# Redesigning a nanobody against a RelE/StbE toxin

The surface this nanobody covers is mostly helical, with hydrophobic side chains lying between charged ones. It belongs to a RelE/StbE family addiction module toxin from Pseudomonadota.

Target: MELVWTPRARRAREEAIDYIAQDNPVAALGQLDEIERQTDMLIQHPEMGRPGRVEGTRELVISRTPFIVVYRLRPRARRIELIRFLHGAQQWPKT

Starting nanobody: QVQLQESGGGLVQPGGSLRLSCAASGTIANIIRMGWYRQAPGKERELVASIFRGGATVYAESVEGRFTISRDNVKNTLYLQMNSLKPEDTAMYYCRDYPGFSWGQGTQVTVSS

A model of the two together, with the target as the first chain:
Amino acid sequence: MELVWTPRARRAREEAIDYIAQDNPVAALGQLDEIERQTDMLIQHPEMGRPGRVEGTRELVISRTPFIVVYRLRPRARRIELIRFLHGAQQWPKT
Amino acid sequence: QVQLQESGGGLVQPGGSLRLSCAASGTIANIIRMGWYRQAPGKERELVASIFRGGATVYAESVEGRFTISRDNVKNTLYLQMNSLKPEDTAMYYCRDYPGFSWGQGTQVTVSS
């Protein structure tokens, strides 16, 4: 099972970490480590996230951070696709 | 995957200085975080310093004020300037990139009188 960050999700994660690192690089380091550790758990536990607000998606709340990862399973491709990276208060999808 | 090669280690007296280099096989400008780690015999590997691509740095308390991490995105090289070296700084030093899990072979720093 392969875990893949889409370009949009990767950019959102990196922008969030860049923002935090401006004022609190220790916190940015800790949150980046949590994001990586908890998303890696999806490899062995692909259904650990909750059913997502968009059909066909799931959401992983990254504990000890304010972030949520939206993902979808591609069993035939043996992939887990991380498609959005959101702050918990962020409105998504936008209408 | 970027490959990393450490250099610049050596034997120095207490109070001396060294500059470590970590040459990357590819572009480092977009790597969100790079860092230096060290491991003394019989101890766990520990973080020494990190640098985010925006320039922010984090140092271990034991080296703050003595060590400076920096990077050159043109030469694709990460540096660690080590001043006021102490015997407890003796270790194998490694660089690492994020989000990869690349470790170099390390460069030995030995501080002894």

Nothing here is measured: all structures and effects on binding are a model's predictions. Numbering runs sequentially along each chain, without an antibody scheme. Each mutant is built on the baseline, the best design so far, and replacements always refer to the nanobody.

1. For F52->E/Y98->G, the predicted result is a large loss of binding, with no reliable pose. In the baseline, F52 in CDR2 rests on the target's I17, A21, P25, A28 and L29, and Y98 in CDR3 on its L32 and E36. Losing both rings probably strips away much of the hydrophobic contact, though their separate effects are unknown.

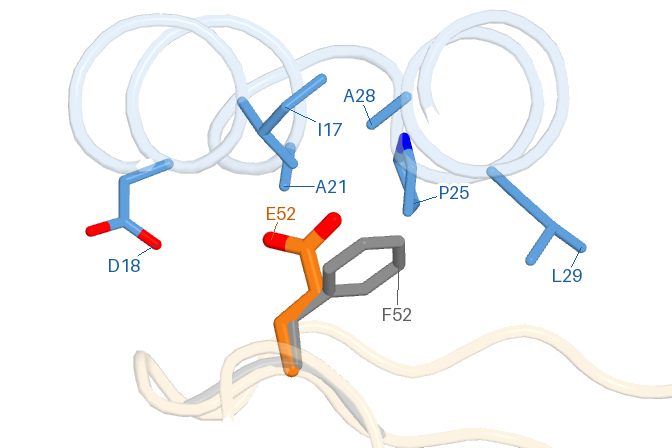
F52->E overlaid on the earlier pose near target I17, A21, P25 and L29, with the old side chain gray, the new one orange and target residues blue. Each close-up shows one of several predicted models, with close polar atoms joined by dashes; the discussion ignores those that don't recur across predictions.

2. In silico, P99->I improves affinity and becomes the baseline. Proline only grazes the target's E36, whereas isoleucine lies against its R10 and E14 and makes a backbone hydrogen bond to R13. The pose shifts: the nanobody's I32 loses contact, while its R33 and R96 gain salt bridges to target D18 and D33, respectively. Replacing proline frees the backbone, which may allow a better fit.

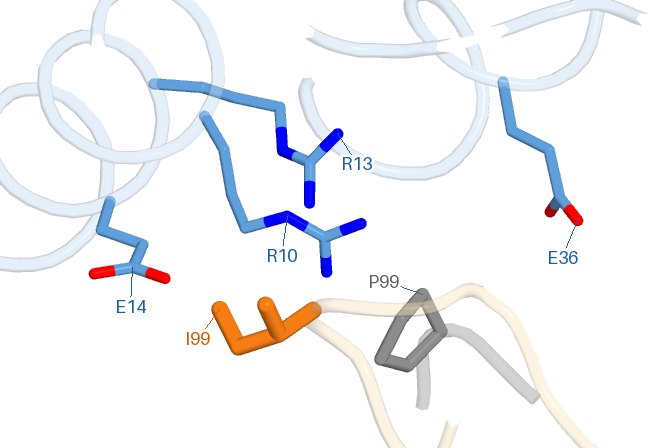
P99->I with target R10, R13, E14 and E36.

3. With A56->V, predicted affinity is about the same, so alanine stays. This CDR2 position goes from brushing the target's A21 to resting on P25, but the nanobody's V58 loses target V26 and its F101 loses target L32. The gain and losses may cancel.

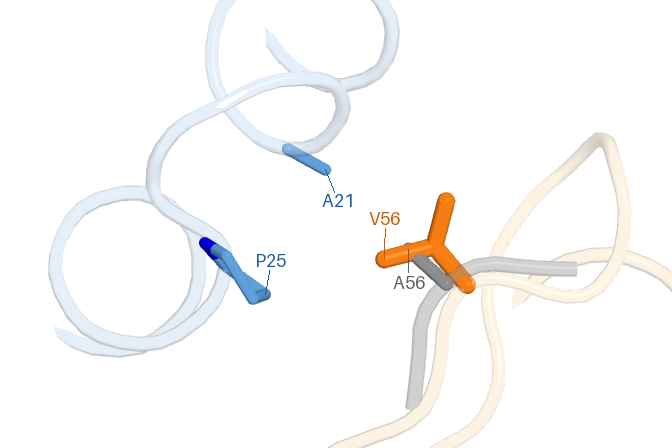
A56->V with target A21 and P25.

4. The S50->R/F101->I mutant is predicted to be a much weaker binder, and no dependable pose emerges. S50 in CDR2 had sat against the target's L29, and F101 in CDR3 against its R13, L32 and E36. A bulky charge beside leucine could be responsible, as could the missing ring.

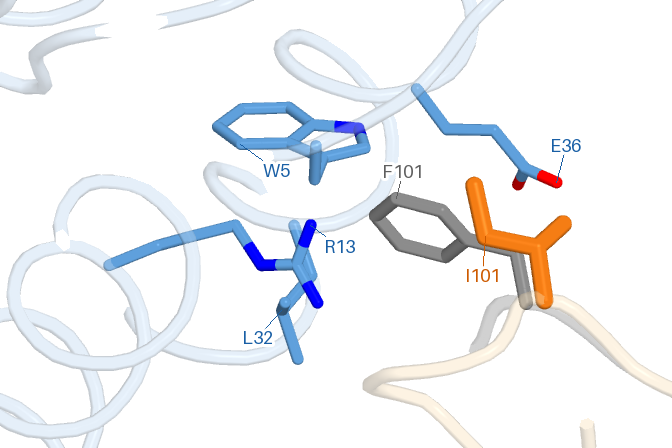
F101->I overlaid on the earlier pose, with target W5, R13, L32 and E36.

5. V58->I/R96->K is expected to bind more tightly, and both replacements carry forward. The larger isoleucine keeps valine's contacts with target P25, V26 and L29, perhaps filling the space better. In CDR3, lysine retains the salt bridge to target E36 but drops the one to D33. The nanobody's R33 also gains target E14 and I17, while S50 leaves L29. Neither replacement can be credited alone.

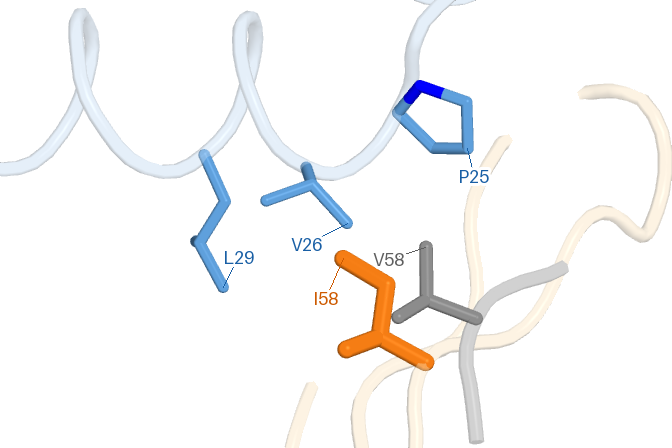
V58->I with target P25, V26 and L29.

6. For F101->H, the computed outcome is a large loss against the baseline. Phenylalanine lies on the target's R13, L32 and E36, but histidine finds no lasting contact. The pose moves, and the nanobody's R33 loses its salt bridges. A smaller, more polar ring seems a poor substitute here.

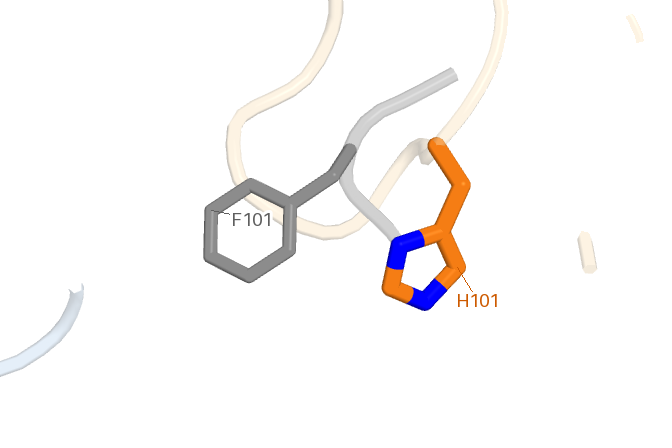
F101->H with the old binder overlaid on the new pose, where no target residue is near enough to draw.

7. Modelled affinity declines sharply with F101->M. Methionine still reaches the target's R13 and E36 but misses L32. Taken with histidine, this suggests that the site needs a broad, flat, nonpolar side chain, and that hydrophobicity alone is not enough.

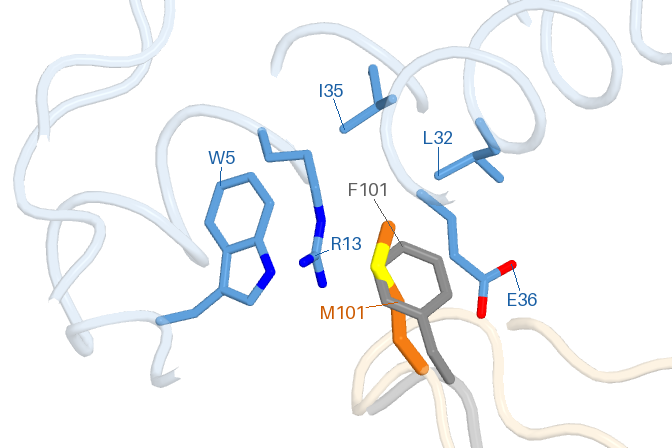
F101->M with target W5, R13, L32, I35 and E36.

8. When F52->Y is made, predicted affinity falls steeply. Tyrosine keeps the target's A21 and P25 and hydrogen bonds to the backbone of P25 and L29, but no longer nestles against A28 and L29. The nanobody's R53 and A56 also lose packing. The added hydroxyl apparently disturbs a close hydrophobic fit by more than its hydrogen bonds repay.

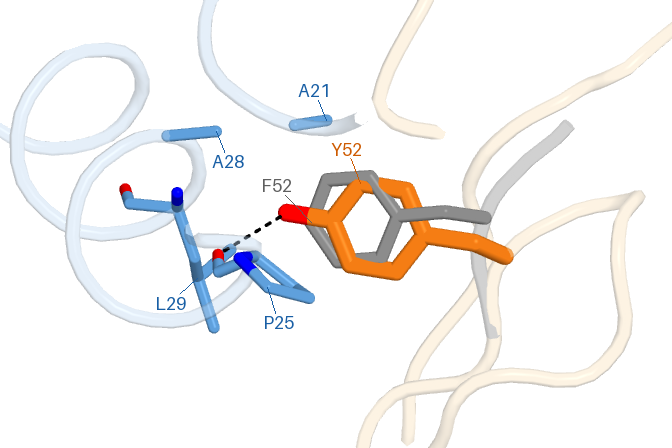
F52->Y with target A21, P25, A28 and L29.

9. The R33->W/F52->Y mutant is a far weaker binder in the model. In CDR1, tryptophan gives up arginine's salt bridges to target E14 and D18 and spreads over I17, A21, P25, A28, L29 and L32, taking much of F52's former site. Tyrosine is left touching target A21 and hydrogen bonding to D18. The rings may compete for space, though F52->Y is already costly alone.

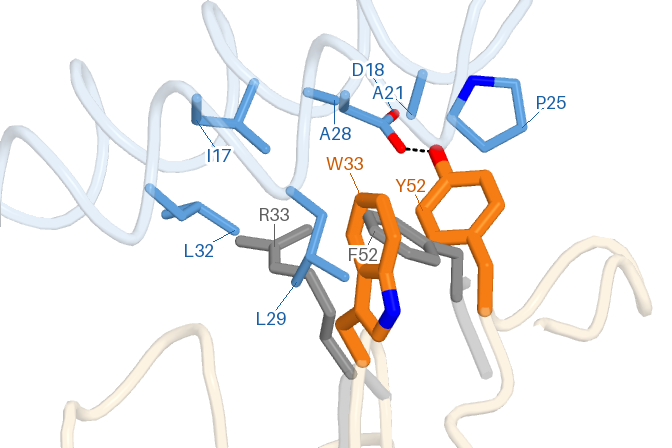
R33->W/F52->Y with target I17, D18, A21, P25, A28, L29 and L32.

10. K96->L is predicted to bind much more loosely. The salt bridge to the target's E36 disappears, and leucine makes no steady contact in its place. A new hydrogen bond from the nanobody's Y37 to target D33 and a contact from F101 to target I35 do not compensate. This acidic edge seems to call for a positive charge.

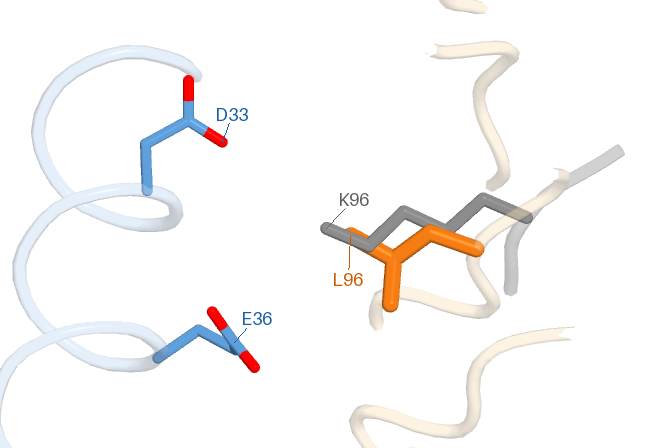
K96->L with target D33 and E36.

11. For I32->N/R33->A, the prediction is a gain in binding, and this becomes the baseline. CDR1 position 32 has no stable contact before or after. Alanine gives up arginine's salt bridges to target E14 and D18 and its contacts with I17 and L32, while the nanobody's F52 regains target I17. The contacts do not fully explain the gain. Possibly F52 has more room, or asparagine suits an exposed position better.

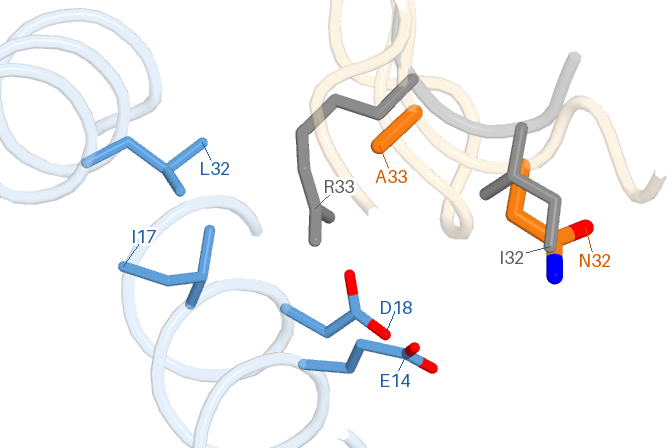
I32->N/R33->A with target E14, I17, D18 and L32.

12. In silico, affinity declines with I28->Q/I58->Q. In CDR1, Q28 turns a glancing contact with the target's R10 into a hydrogen bond. Q58 bonds to the backbone of target P25 and still touches V26, but loses L29. Putting a polar group on this hydrophobic patch is a plausible cost, although the replacements are not separated.

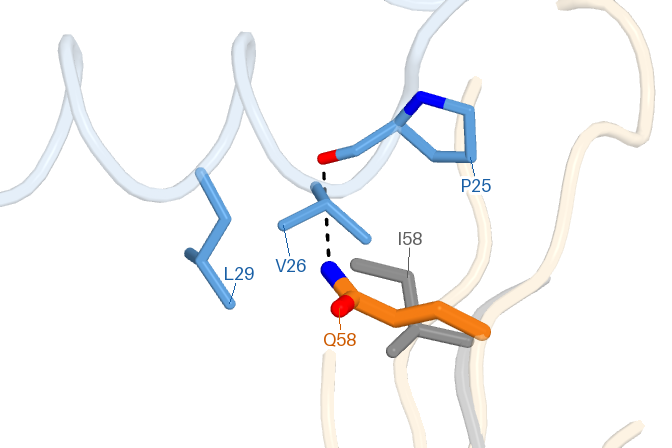
I58->Q with target P25, V26 and L29.

13. With I58->L/G100->L, computed affinity is roughly preserved, and the baseline stands. L58 covers the target's P25, V26 and L29 just as isoleucine does. In CDR3, G100 skims target R13, and leucine merely skims R10 as well. Despite some rearranged CDR2 contacts, position 58 appears to tolerate a similar aliphatic side chain.

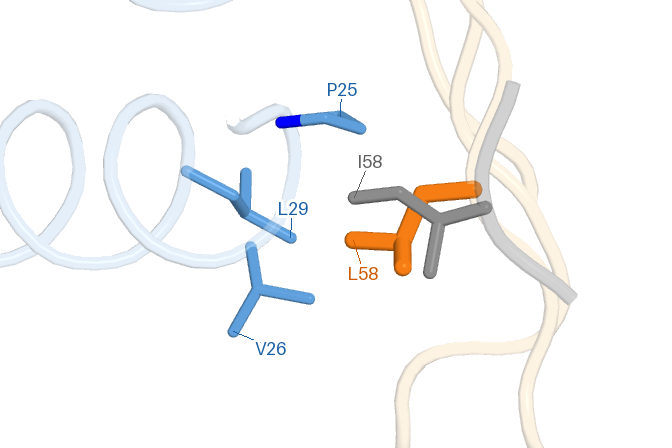
I58->L with target P25, V26 and L29.

14. The Y98->D mutant is expected to be a weaker binder. Tyrosine covers the target's L29 and L32, whereas aspartate keeps only L29 and brings a negative charge close to D33 and E36. Repulsion and lost packing probably outweigh new hydrogen bonds from the nanobody's N32 to target E14 and D18.

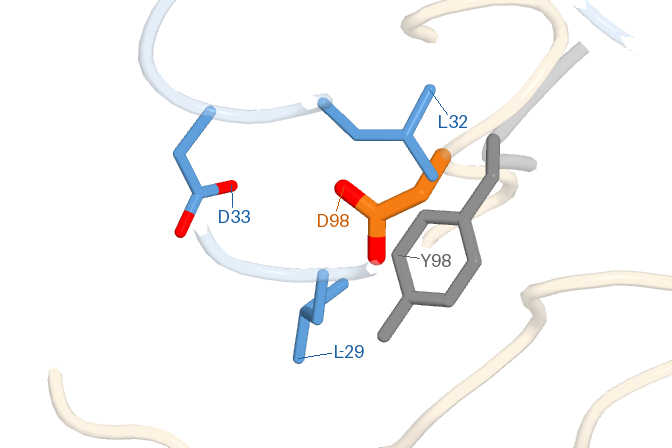
Y98->D with target L29, L32 and D33.

15. R53->V/Y98->T binds far more loosely in the model. In CDR2, arginine's salt bridge to the target's D18 gives way to a faint touch from valine. Threonine keeps target L32 and makes a backbone hydrogen bond to R13, but loses L29. Either the missing charge or the missing ring could account for the drop.

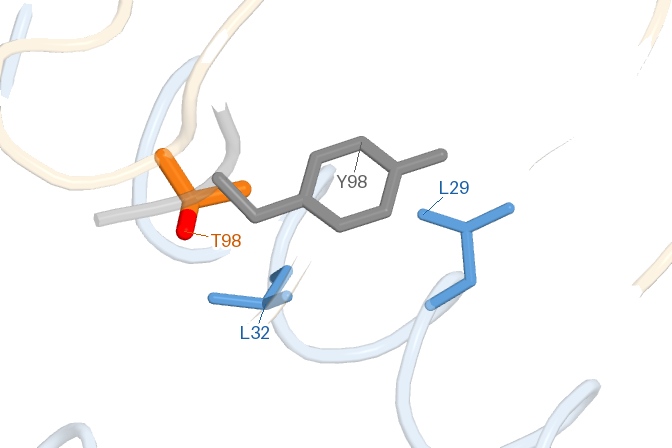
Y98->T with target L29 and L32.

16. For F52->Y/I58->Q, the predicted result is a large loss. Tyrosine holds on to the target's I17, A21, P25 and A28, and glutamine touches P25 and V26, with a hydrogen bond to the P25 backbone. Both lose L29, which suggests again that polar contacts are a poor exchange for covering this leucine.

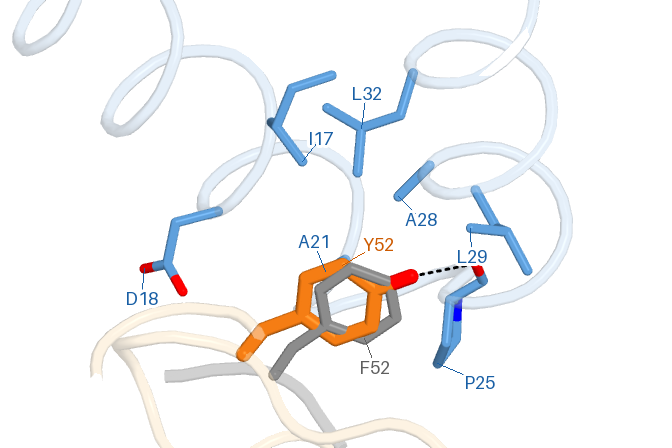
F52->Y with target I17, D18, A21, P25, A28, L29 and L32.

The best design overall is mutant 11, which carries I32->N/R33->A/V58->I/R96->K/P99->I. It is predicted to bind far better than the starting nanobody, and its interface is modelled with confidence.

Final nanobody: QVQLQESGGGLVQPGGSLRLSCAASGTIANINAMGWYRQAPGKERELVASIFRGGATIYAESVEGRFTISRDNVKNTLYLQMNSLKPEDTAMYYCKDYIGFSWGQGTQVTVSS

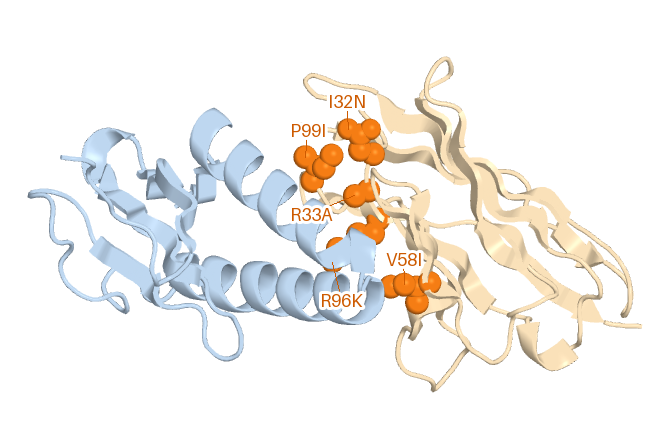
The final complex, with the target pale blue, the nanobody pale orange and side chains that differ from the start as orange spheres.

For this target, the predictions favor nonpolar cover across the middle of the site. The nanobody's F52 sits on target I17, A21, P25, A28 and L29, and its F101 on W5, R13, L32 and E36, with phenylalanine preferred over every alternative tried at both. Around them, the model favors isoleucine or leucine at 58 over target P25, V26 and L29, tyrosine at 98 over L29 and L32, and isoleucine at 99 against R10 and E14. Framework L47 adds further cover on target L29.

At the edges, the predictions favor positive charges: K96 facing target E36 and, less certainly, R53 facing D18. Position 33 can be small, so not every salt bridge is worth keeping. They argue against polar groups at 52, 101 and probably 58, an acid at 98 near target D33 and E36, and trading hydrophobic packing for extra hydrogen bonds.